Q: The target is an OST-HTH/LOTUS domain-containing protein from Bacteroidota, possibly just one domain of it, and the binder is an 84-residue minibinder.

Target: KKSSKANYDKITSKDIQLISQTIEDLADDDGWAFLGDVGSLLQKKQPNFDSRNYGFAKLTPLISSIDTFEIDKRESGNGRFKLVYVRIQEKKTKKHSRRKRTV

Starting design: QEEEDEEDEEEIEELVRRFFRFLLKILKKNPNFSEDELERIVKYYFENMFDPDDGDFNGEVYKILERMMLRRIMEKFKKYLKKQ

Backbone model:
Amino acid sequence: KKSSKANYDKITSKDIQLISQTIEDLADDDGWAFLGDVGSLLQKKQPNFDSRNYGFAKLTPLISSIDTFEIDKRESGNGRFKLVYVRIQEKKTKKHSRRKRTV
Amino acid sequence: QEEEDEEDEEEIEELVRRFFRFLLKILKKNPNFSEDELERIVKYYFENMFDPDDGDFNGEVYKILERMMLRRIMEKFKKYLKKQ
């Protein structure tokens, strides 16, 4: 049966705002936030928040389903596991790539 | 393999320090949070820090790392409570 969304909550703009604010609160200078931190802070901000309410076993696939966010899976220093980072996708706010004419 | 275990231990310790700094920020803003709330915050941290698409073997490694990190976090938390 393929009814993963039959009885699940739908992702709303309020949910996206909550996740976005959480990422911004935790982001480093490059805009990346450690997903473990994001998950814990989400739980603190809204104790009823759980990715399983939306039909996702983990937070990573929930966030991956939302176009607003970007996931980066980084290998640990020894390569034995991967750590998950997230940021708000900022294609619209990227600096322009201009041809340099003076250098 | 002993070299890999030493690197894992150092990286795990960095993750524990990172989480404990984060936890202290939460405690500072909400000193009256419950023990149940702490357990949920810790559990949710572990559940979401690793790539869920790693295979079955990574699931086994994940469980070992979670157990090691939880033990060390609780040790640091107990020391924090004693210092006040």

How do they fit together?

A: The structures are computed rather than measured, and each outcome is inferred from how a structure prediction model scores the interface. The binder's first two helices lie against the target's helical stretch around D37, S40 and K44, and the first also reaches target R80 and F81. The loop after helix 2 runs along a target strand, where binder M49 and D51 make backbone hydrogen bonds with target V84 and K82. Binder D51 and D53 form salt bridges with target K73.

Q: What does the substitution Y45→F do?

A: The mutant is superior by the score and becomes the working design. Either ring, on helix 2, rests against target F34, G36 and D37, and the backbone hydrogen bond to target S40 stays. This snug site may have no use for a polar hydroxyl, though the unchanged contacts leave that uncertain.

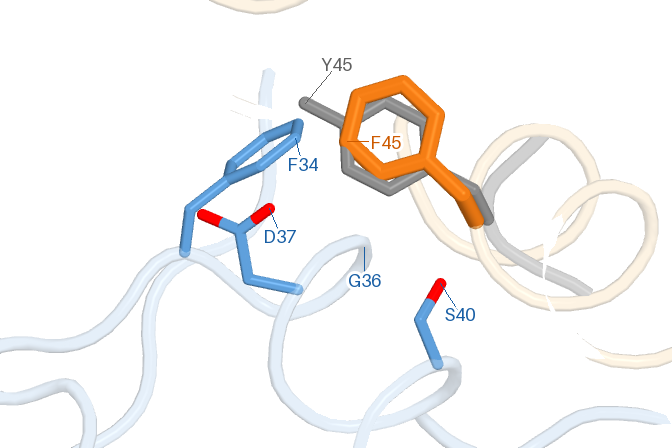
Y45→F beside target F34, G36, D37 and S40, with the old side chain gray, the new one orange and the target's residues blue. The close-ups each come from a single predicted structure, whose polar contacts are dashed; a bond that most other predictions lack is treated as absent in the text.

Q: How does F19→A + I41→E + D53→S fare?

A: It ranks far lower, and the model cannot place it with confidence. Binder F19 and I41 both lie against target S40 in the working design, while D53 pairs with target K73. Lost nonpolar packing, a new charge or the missing salt bridge could each contribute.

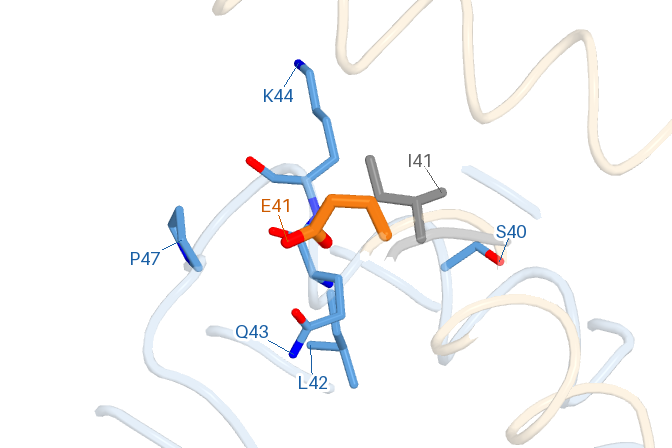
I41→E, laid onto the earlier design's pose, with target S40, Q43 and K44.

Q: And D8→M, in helix 1?

A: The ranking is about level, so the working design stands. Aspartate hydrogen-bonds to target N78 and touches F81, whereas methionine lies along target R80 and F81. The added packing may simply offset the lost polar contact.

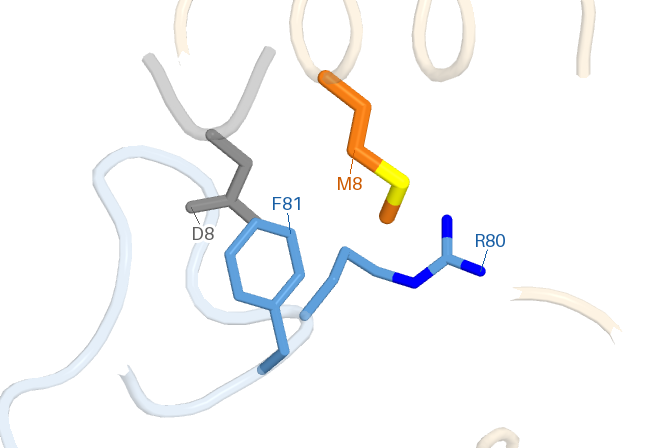
D8→M near target R80 and F81, with the old binder laid onto the new pose.

Q: What about F19→L + I41→M + P52→R?

A: This combination is computed to be unfavorable. Binder L19 loses phenylalanine's contact with target S40, while M41 keeps isoleucine's contacts. In the loop, proline's packing on target T60 gives way to an arginine close to target K58. Repulsion between those positive charges and the smaller residue at 19 are both plausible causes.

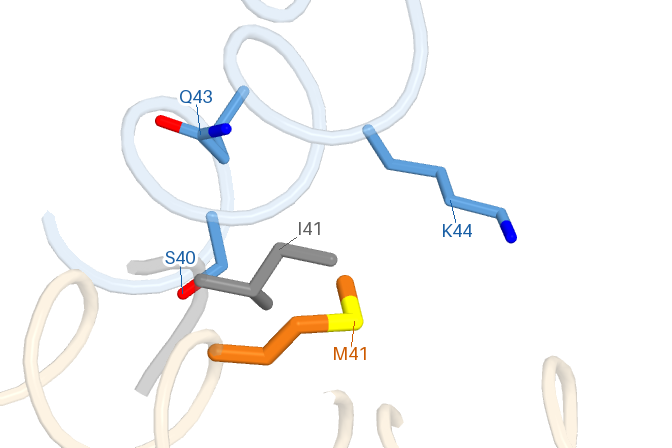
I41→M with target S40, Q43 and K44.

Q: What comes of I26→V?

A: By the score, little changes, and I26 stays. Valine is one carbon shorter but still reaches target K44 from helix 1. The backbone hydrogen bonds from binder I41 and F45 to target S40 drop out without evident cost.

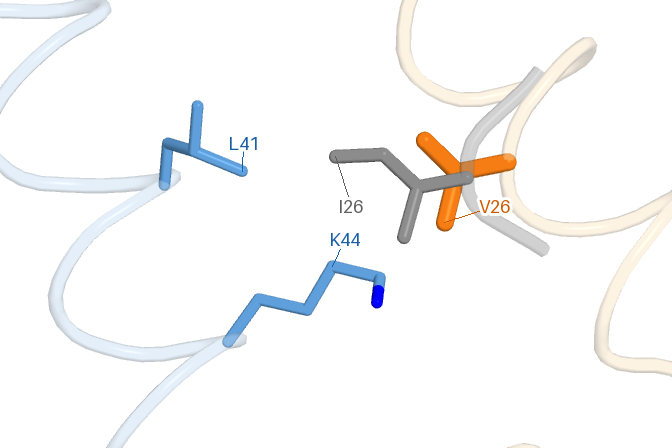
I26→V next to target L41 and K44.

Q: How about L15→V + P52→Y + N58→L?

A: By the model, it is much less likely to bind, and no reliable pose emerges. In the working design, L15 sits against target F34 and L83, P52 meets target T60, and N58 only grazes target F81. Valine may be too short for its hydrophobic patch, or the loop may need proline's rigidity, but these effects cannot be separated.

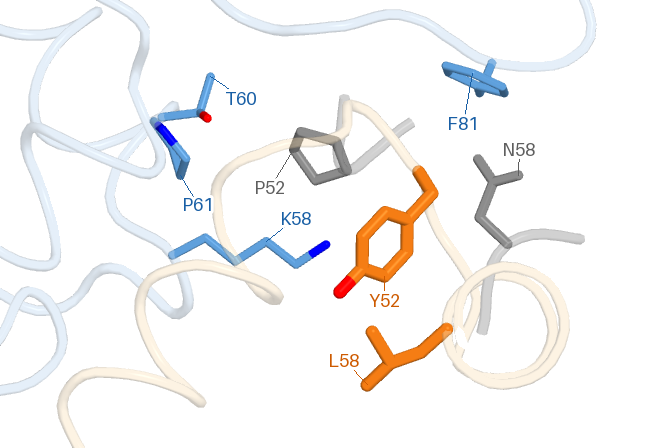
P52→Y and N58→L with target K58, T60, P61 and F81.

Q: And I26→E + F33→Q + I41→S?

A: It ranks about the same and is not carried forward. All three original side chains pack against target K44. Now E26 forms a salt bridge with it, Q33 hydrogen-bonds to it, and S41 hydrogen-bonds to both it and target Q43. Lysine has a greasy stem and a charged tip, which may explain why either set of partners serves.

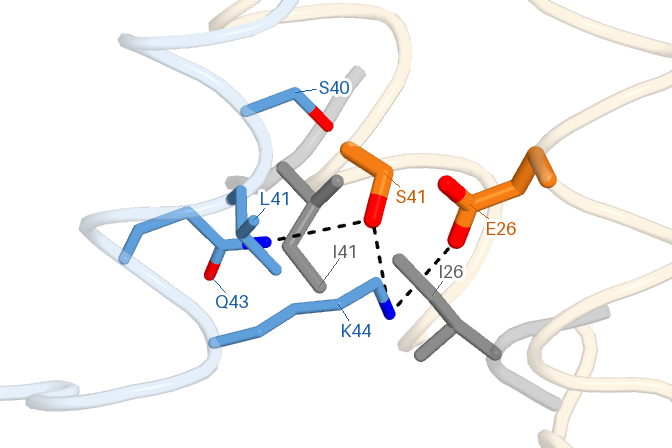
I41→S and I26→E around target S40, L41, Q43 and K44.

Q: What does F19→S do alone?

A: The mutant is inferior by the score. Serine gains a hydrogen bond to target D37 but gives up the ring's packing on target S40, and nearby binder L15 loses touch with target F34. A small polar group seems a poor substitute for aromatic bulk here, consistent with the lower-ranking mutants carrying A19 or L19.

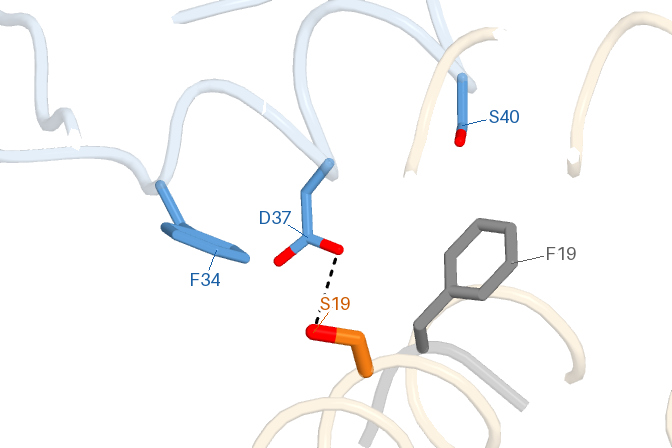
F19→S with target F34, D37 and S40.

Q: Where does F45→R + N48→Q + M49→T land?

A: It ranks far below the working design, with no dependable placement. Binder F45 and M49 normally share target F34, while N48 fits against target L35 and L59 and hydrogen-bonds to the L59 backbone. A charge, a longer amide and a short branched residue probably disrupt this close fit, though none can be singled out.

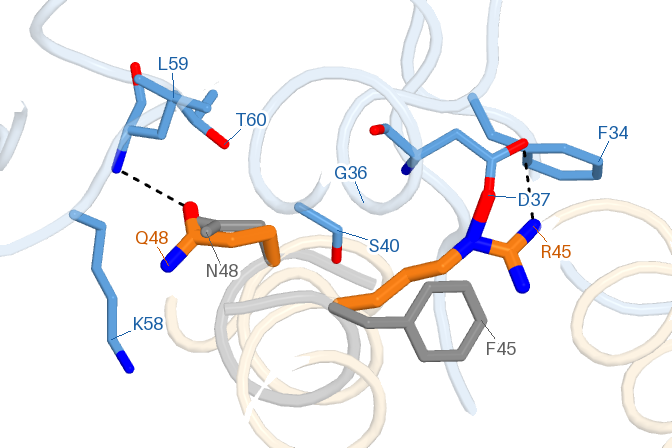
N48→Q and F45→R near target F34, G36, D37, S40 and L59.

Q: What happens with Y44→F?

A: The score hardly moves, so tyrosine stays. On helix 2 it touches target G39 and Q43, while phenylalanine keeps only Q43. The hydroxyl appears to contribute little.

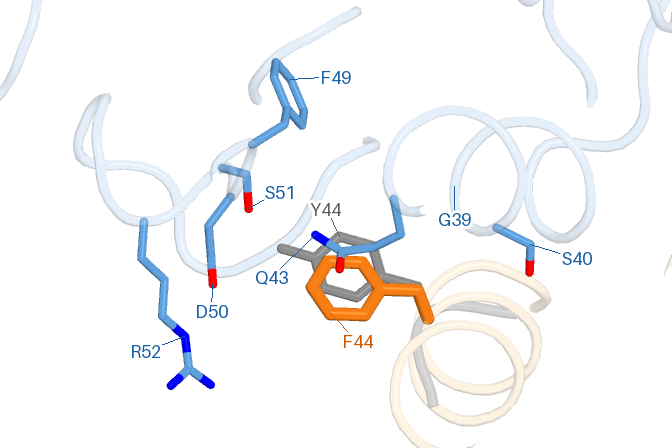
Y44→F beside target G39, S40 and Q43.

Q: And F50→V, in the loop?

A: The model finds it about as likely to bind, and it is not adopted. Phenylalanine spans target F81 and L83, but valine reaches only F81. Binder R40 and Y44 pick up contacts with target Q43, which might compensate.

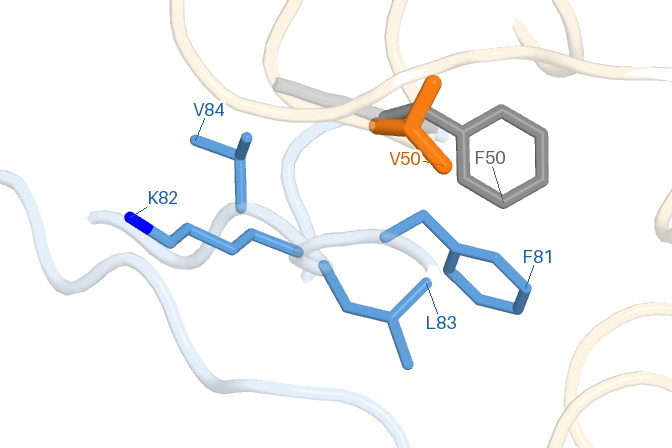
F50→V along the target strand from F81 to V84.

Q: How does I41→F fare?

A: It is computed to be favorable and joins F45 in the working design. Like isoleucine, phenylalanine packs against target S40 and K44 and keeps the backbone hydrogen bond to S40. Elsewhere, binder F57 gains contact with target F81, and N48 loses its hydrogen bond to target L59. A broad ring may cover the target helix more fully, but the contacts alone do not settle it.

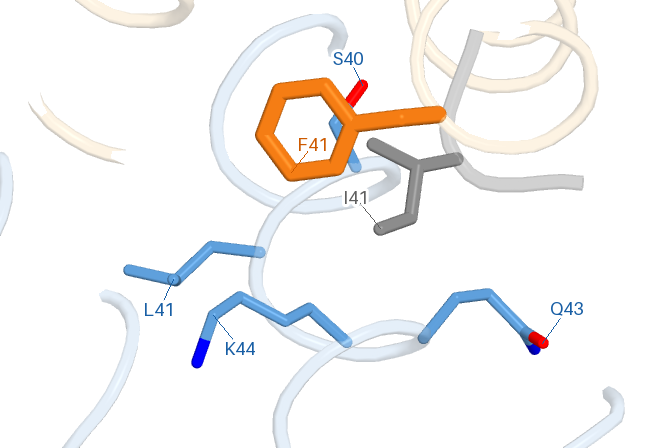
I41→F against target S40, L41, Q43 and K44.

Q: What about D51→E?

A: This mutant ranks lower. Glutamate keeps the backbone hydrogen bond with target K82 but loses aspartate's salt bridges to target K73 and K82. Binder D53 and D54 also lose their salt bridges to those lysines. The charge is unchanged, so the extra carbon probably misaligns this acidic cluster.

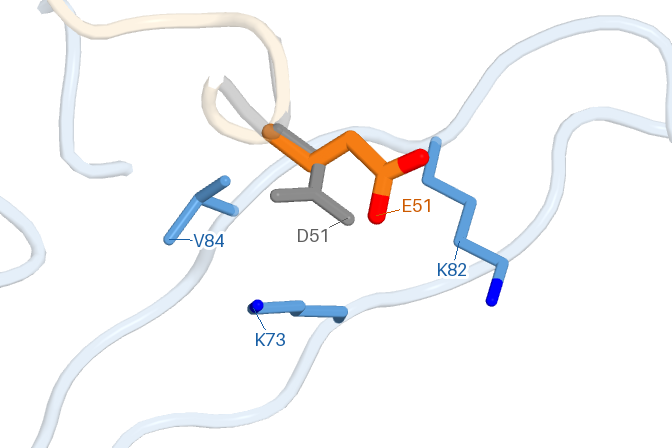
D51→E with target K73, K82 and V84.

Q: And D8→M + F22→L + Y44→A?

A: The model rates it more likely to bind, and all three substitutions enter the working design. M8 trades a hydrogen bond to target N78 for packing on target G77, R80 and F81. L22 keeps phenylalanine's contact with target L26 and meets target D37 instead of L41. A44 only brushes the target helix where tyrosine leaned on Q43. Binder N48 now reaches target G39, and binder Y62 and L65 meet target F81. Smaller side chains may let the binder settle differently, but no substitution can claim the credit, and D8→M alone is neutral in the earlier background.

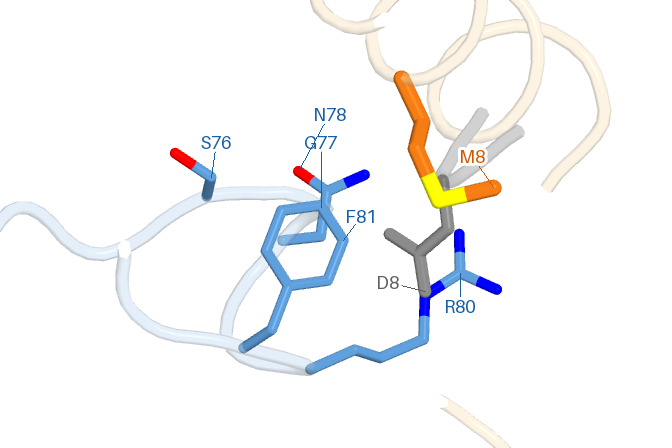
D8→M among target S76, G77, N78, R80 and F81.

Q: What does E60→G do, in helix 3?

A: It leaves the ranking essentially unchanged, so E60 stays. Neither residue makes lasting contact with the target, which probably explains the indifference.

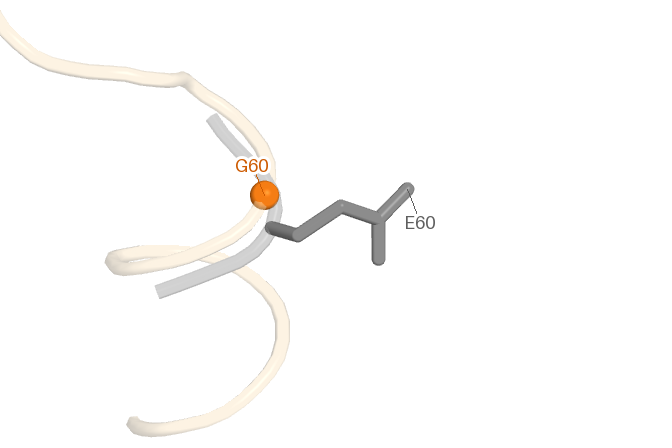
E60→G, with no target residue close enough to be drawn.

Q: How about E4→V + N48→G + M49→A?

A: The mutant is markedly inferior by the score. V4 loses glutamate's contact with target N78. G48 only skims the surface where asparagine packs against target L35, G39 and L59. A49 still touches target F34 and keeps the backbone hydrogen bond with target V84. Stripping two adjacent side chains probably leaves the interface underfilled, and glycine may loosen the end of helix 2, but their shares are unknown.

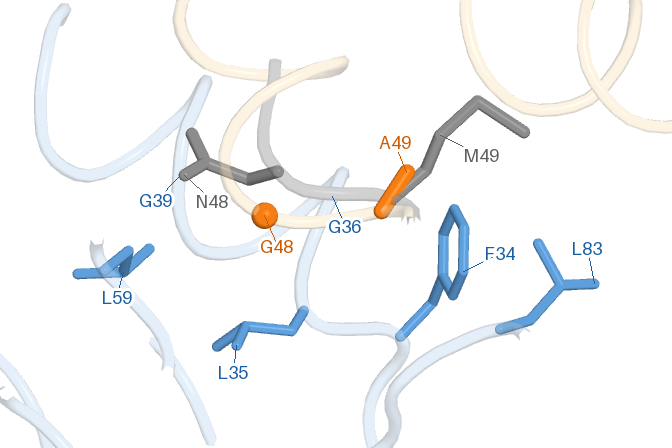
M49→A and N48→G with target F34, L35, G36, G39 and L59.

Q: Which design is best overall?

A: The one carrying D8→M + F22→L + I41→F + Y44→A + Y45→F. It ranks far above the start, with a confidently predicted interface.

Final design: QEEEDEEMEEEIEELVRRFFRLLLKILKKNPNFSEDELERFVKAFFENMFDPDDGDFNGEVYKILERMMLRRIMEKFKKYLKKQ

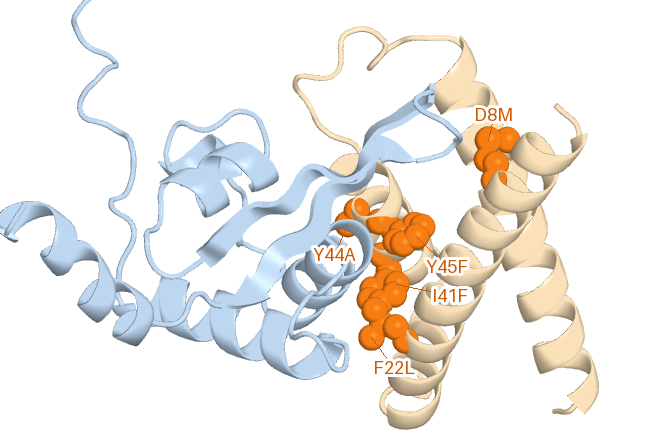
The whole final complex, with the target pale blue, the binder pale orange and the side chains that differ from the start as orange spheres.

Q: So what does this target want from a binder?

A: The predictions favor phenylalanines on helix 2, at binder position 45 over target F34, G36 and D37, and at 41 against target S40 and K44. They also favor keeping F19, although its direct contact fades in the final design. The loop should pair its backbone with target K82 and V84, with a short acidic side chain at 51 facing target K73. L15, N48, M49 and P52 look worth keeping, on evidence from combined substitutions only. M8, L22 and A44 are favored as a set.

There is more freedom at binder positions 26, 44, 50 and 60, and target K44 accepts polar or nonpolar partners. The predictions argue against serine at 19 and glutamate at 51 and, less conclusively, against arginine at 45, a positive charge near target K58, or shrinking binder residues 48 and 49 together.